The target is a helix-turn-helix domain-containing protein from Peptostreptococcus, and the sequence used may be one domain of it.

Target sequence: MLLNMKIARVKKNYTQIRLAEVTGISVPTIQRLEAGTADYTKTQYATLLNIASALDLTVDQLVQKEGD

Starting minibinder: QSEDERELLFKISALDFIDELMGELDSEEALEILEKMRERIKKEAEKSGSEEAYIFFEILSSAIKNVRKQVEKERENQ

The site lay near the target's N-terminus, where helical residues including K6, R9, V10, K11, Q16, I17 and R18 flank a loop carrying N13, Y14 and T15. The binder met it mainly with helix 1, with helix 3 reaching toward R18. All structures and binding outcomes here were predicted by computer rather than measured. Each step mutated the parent sequence, the best design up to that point, and was compared with it.

## Step 1: K69R/K73R

In binder helix 3, K69 sat near the like charge of target R18, and K73 made no steady contact. Replacing both with arginine was predicted to improve binding. Each arginine formed a salt bridge with target E21, and R73 also packed against it, although R69 remained near R18. Arginine's long reach and broad charged tip probably suited this carboxylate. The pair entered the parent sequence.

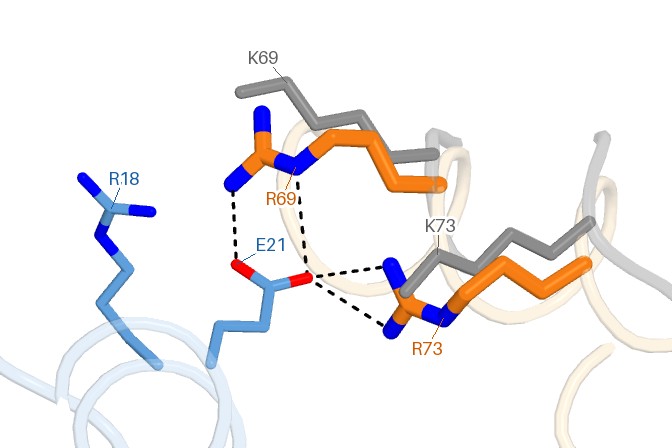
K69R/K73R near target R18 and E21, with old side chains in gray, new ones in orange and target residues in blue. Throughout, dashed lines are the polar contacts of just the one model drawn; the description keeps to bonds found in a majority of the models.

## Step 2: D19P

Binder D19, in helix 1, formed a salt bridge with target R9, packed against Q16 and hydrogen-bonded to its backbone. Proline here was predicted to be severely damaging and was discarded. No reliable bound structure emerged. Proline lacks the charge and hydrogen-bonding side chain of aspartate, and may also have distorted the helix.

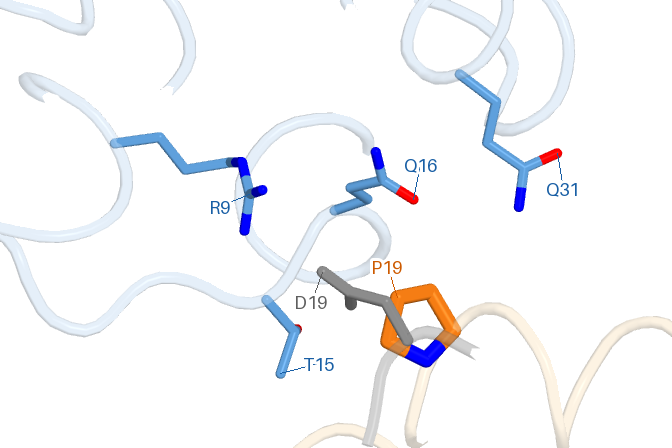
D19P laid onto the parent's pose, beside target R9, T15, Q16 and Q31.

## Step 3: L8I/D19N

Binder L8, also in helix 1, lay against target I7 and K11, while D19 engaged R9 and Q16. The double mutant was predicted to bind far more weakly and was dropped. Its placement was uncertain. Asparagine keeps aspartate's size but cannot form a salt bridge, and isoleucine branches closer to the backbone than leucine, so either could have been responsible.

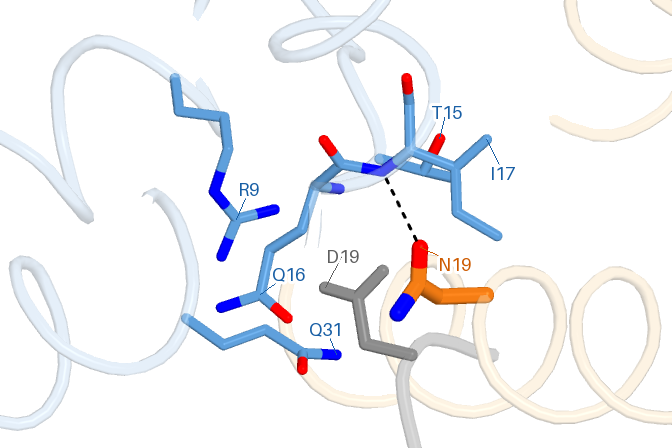
D19N with target R9, T15, Q16, I17 and Q31.

## Step 4: L8S/L15V

These mutations replaced two helix 1 leucines: L8, touching target I7 and K11, and L15, touching V10, N13 and T15. The result was expected to be a much weaker binder, so the parent sequence stood. It could not be placed with confidence. Both replacements are smaller, which probably removed nonpolar packing.

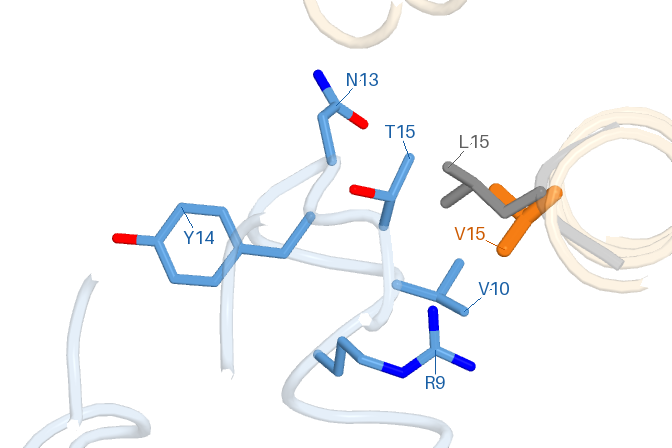
L15V laid onto the parent's pose, beside target R9, V10, N13, Y14 and T15.

## Step 5: I12W/S50T

Binder I12, in helix 1, touched only target V10, and the loop residue S50 had no steady contact. The pair of mutations was predicted to be advantageous and was carried forward. W12 retained V10 and spread across target M1, L3 and K6. Elsewhere, binder L8, L15 and D19 gained contact with target V10, Y14 and T15, respectively. T50 still made no steady contact, so the large indole ring covering nonpolar surface is the likelier explanation, though it was not tested alone.

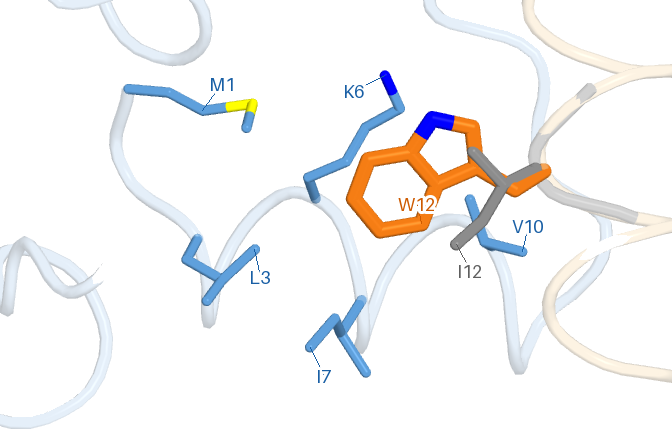
I12W with target M1, L3, K6, I7 and V10.

## Step 6: N66F/R69I

In helix 3, binder N66 rested against target R18, and R69 paired with E21 while lying near R18. With both made hydrophobic, the design was predicted to bind worse and was set aside. F66 reached target I17, R18 and E21, and binder L8 picked up I7, but I69 lost steady contact. The missing salt bridge or an awkward fit of the ring may have outweighed the added packing.

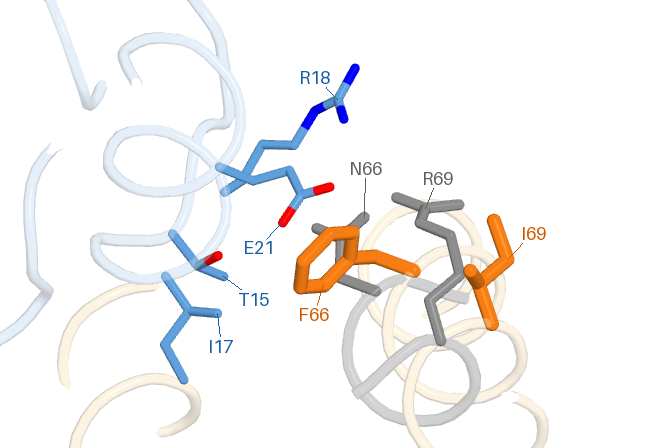
N66F/R69I with target T15, I17, R18 and E21.

## Step 7: L15F/D19M

Binder L15 nestled against target V10 and the N13–T15 loop, while D19 held R9, T15 and Q16. These substitutions were predicted to impair binding greatly and were not kept. No dependable pose was found. Methionine cannot reproduce aspartate's polar bonds, and phenylalanine may have crowded the loop.

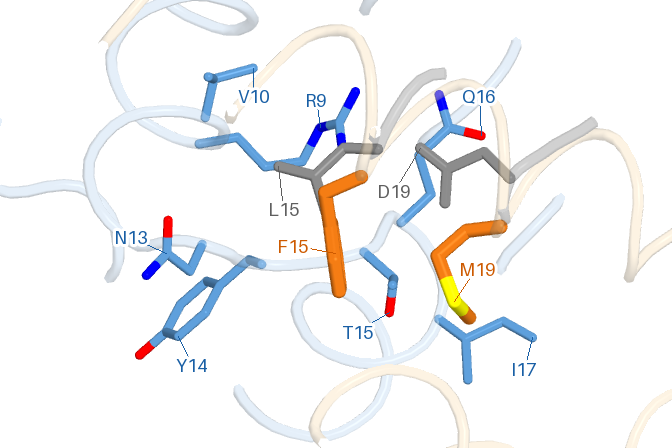
L15F/D19M laid onto the parent's pose, beside target R9, V10 and N13 through I17.

## Step 8: M22L/R69L

Binder M22, in helix 1, leaned on target I17, and R69 bridged to E21. Leucine at both positions was predicted to be tolerated, with essentially no change, so the parent sequence stayed. L22 preserved the I17 contact, L69 had no steady partner, and binder L8 again picked up target I7. Unless other changes compensated, the R69 salt bridge contributed little, perhaps because nearby R18 repelled the arginine. That casts more suspicion on F66 in step 6.

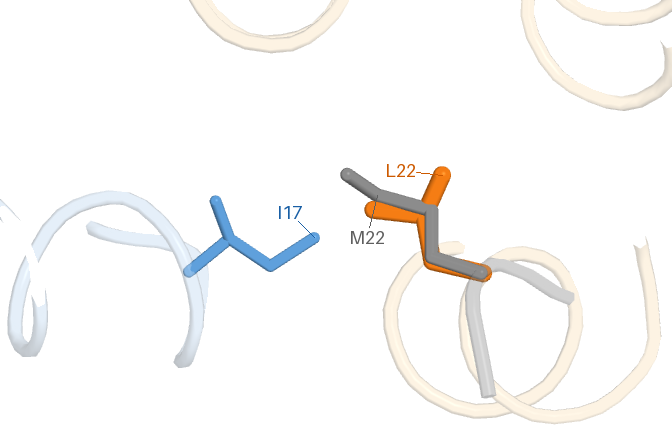
M22L with target I17.

## Step 9: D19T

This step changed only binder D19, the partner of target R9, T15 and Q16. Threonine was predicted to bind far worse and was rejected. The complex had no trustworthy pose. Threonine is polar but neutral, so this result, like those for proline, asparagine and methionine, suggested a need for the carboxylate facing R9.

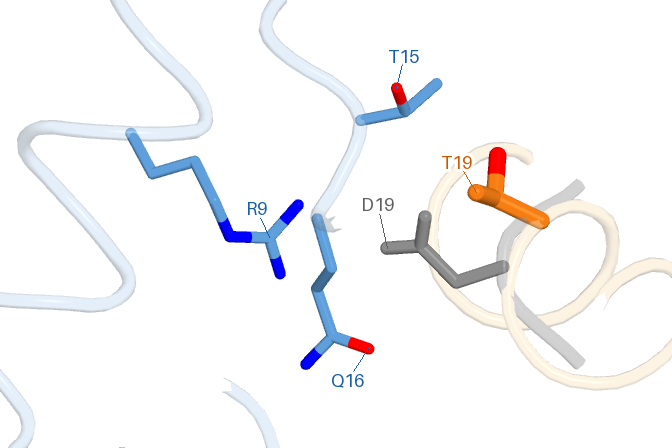
D19T laid onto the parent's pose, beside target R9, T15 and Q16.

## Step 10: D19T/R69Y

The same mutation at binder D19 was combined with tyrosine in place of R69, the partner of target E21. This variant was expected to be a far weaker binder and was also dropped. Its position was unresolved. D19T alone had done as much, so little could be learned about tyrosine beyond its failure to compensate.

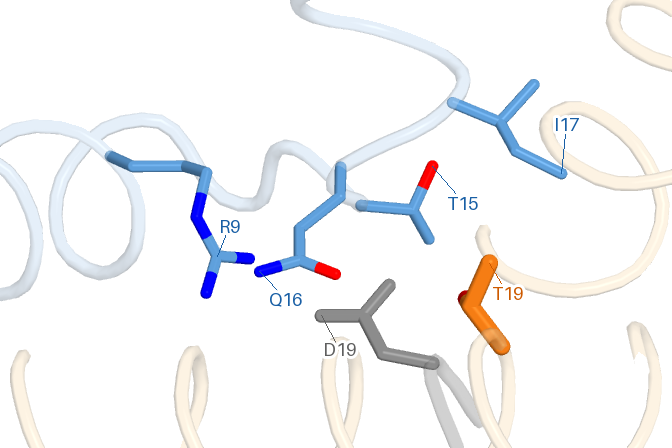
D19T laid onto the parent's pose, beside target R9, T15, Q16 and I17.

## Step 11: L8R

Binder L8 now packed against target V10 and K11. Arginine in its place was predicted to be highly damaging, leaving the parent sequence unchanged. No convincing pose remained. The mutation probably spoiled a nonpolar contact while bringing positive charge close to the target's lysine.

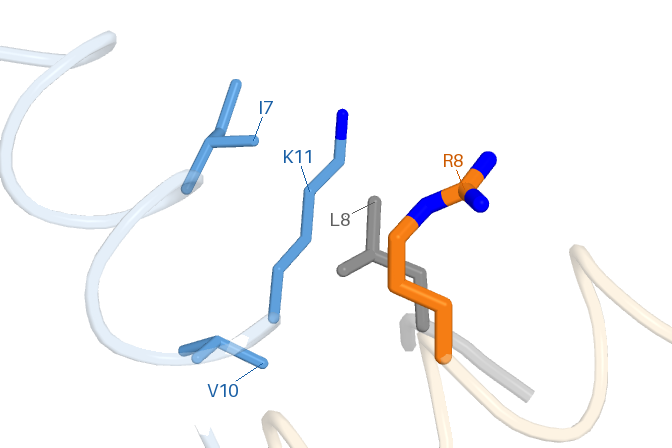
L8R with target I7, V10 and K11.

## Step 12: L8N/D16Q

Here neutral amides replaced binder L8, against target V10 and K11, and binder D16, which formed a salt bridge from helix 1 to target K6. The combination was predicted to bind much more weakly and was abandoned. Its pose was uncertain. Lost hydrophobic packing, lost charge pairing or both could explain the result.

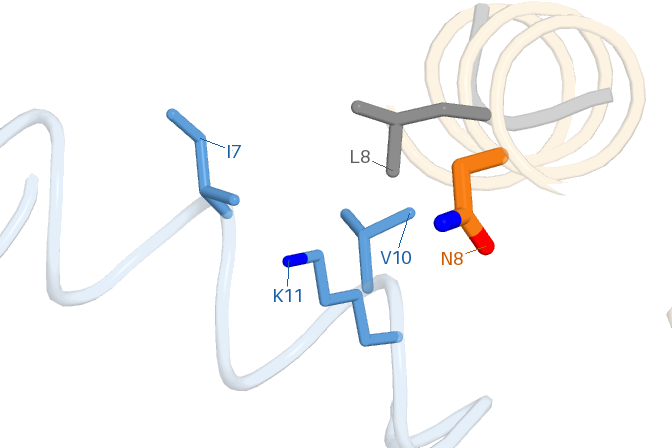
L8N with target I7, V10 and K11.

## Step 13: N66T

Binder N66 touched only target R18. Threonine here was predicted to bind far more tightly and joined the parent sequence. T66 kept R18 and added target I17. Phenylalanine had also reached I17 in step 6, so that contact alone does not explain the gain. Threonine's compact shape and methyl group may have supplied packing without crowding.

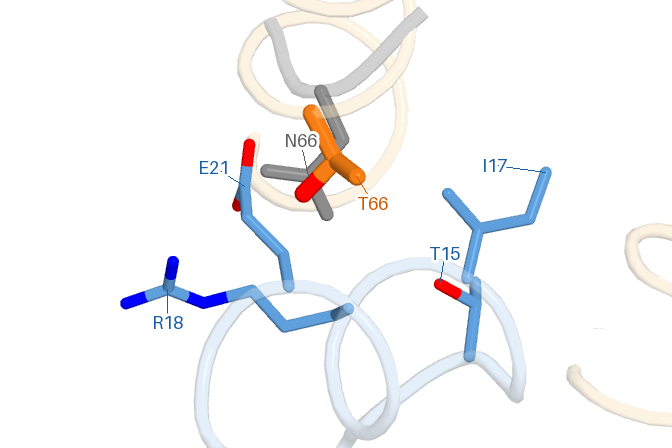
N66T with target T15, I17, R18 and E21.

## Step 14: L8A/R73H

Binder L8 covered target V10 and K11, while R73 packed against E21 and formed a salt bridge with it. Shortening both was predicted to impair binding sharply, and neither mutation was retained. A8 only grazed V10, and H73 made no steady contact. Alanine was probably too small, and histidine too short and weakly charged, but their shares could not be separated.

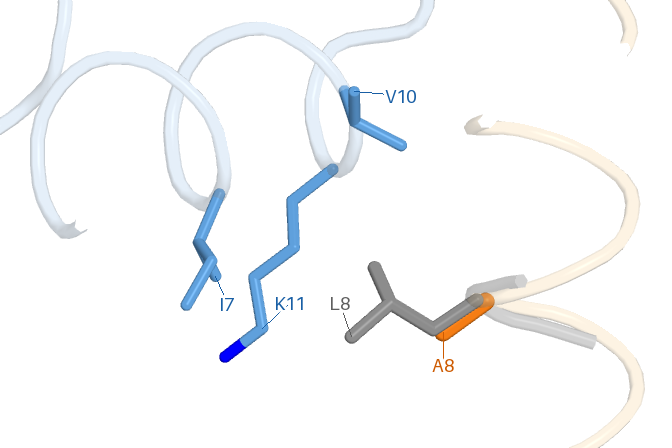
L8A with target I7, V10 and K11.

## Step 15: L15F/D16P

Binder L15 sat against target V10 and the adjoining loop, and D16 paired with K6. The mutant was expected to be a much weaker binder and went no further. It had no reliable placement. Proline removed the charge and probably disturbed helix 1, so the cost of phenylalanine itself remained unclear.

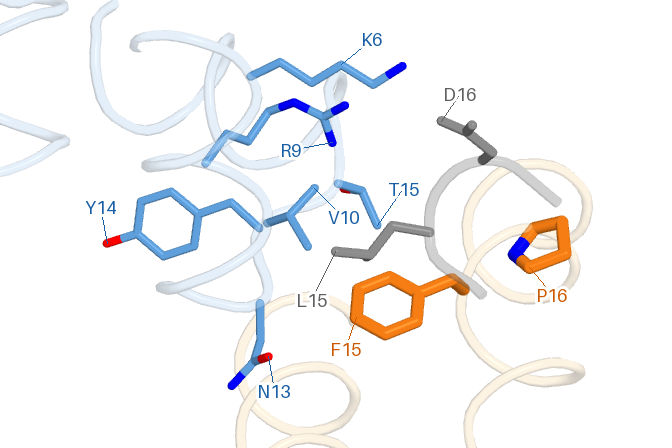
L15F/D16P with target K6, R9, V10, N13, Y14 and T15.

## Step 16: L8Y/T66F

Aromatic rings replaced binder L8, against target V10 and K11, and T66, against I17 and R18. The design was predicted to bind far worse, and the parent sequence was retained. No confident arrangement emerged. Either ring may have been too bulky, consistent with the earlier hint against F66.

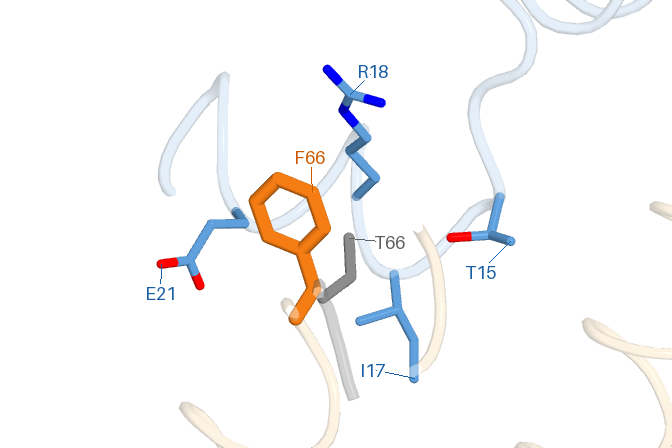
T66F with target T15, I17, R18 and E21.

## What the predictions favor

The best design came from step 13 and carried I12W/S50T/N66T/K69R/K73R. It had a confidently modelled interface and was predicted to bind far better than the starting design.

Final sequence: QSEDERELLFKWSALDFIDELMGELDSEEALEILEKMRERIKKEAEKSGTEEAYIFFEILSSAIKTVRRQVERERENQ

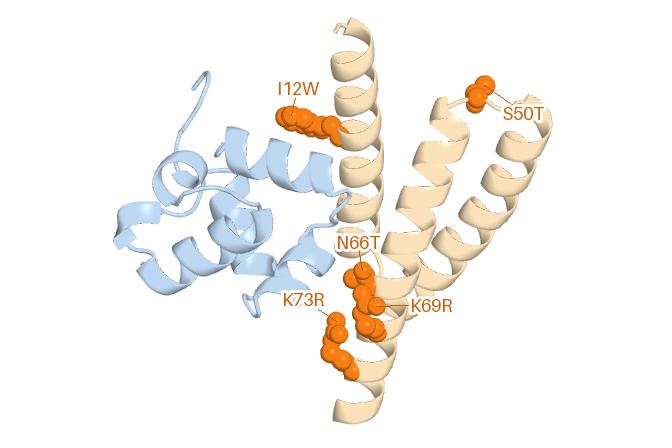
The final complex, with the target in pale blue, the binder in pale orange and side chains that differ from the start as orange spheres.

On binder helix 1, the predictions favor hydrophobic packing around target V10: leucine at 8, tryptophan at 12 reaching toward M1 and L3, and leucine at 15 against the loop. Beside these, they favor aspartate at 19 facing target R9 and Q16, and at 16 facing K6. The evidence is firmest for positions 8 and 19, since 12, 15 and 16 were never changed alone. Methionine or leucine at 22 appeared to suit target I17. Binder K11 and I59, against target N13, and binder I18, against T15, completed the interface but were untested.

On helix 3, the predictions favor a compact threonine at 66 against target I17 and R18, and arginines reaching E21, with position 69 apparently more replaceable than 73. They argue against removing the charge at 19, replacing the leucine at 8 with small, polar or positive residues, putting proline in helix 1, and placing bulky rings at 8, 15 or 66, although those rings were tried only alongside other mutations.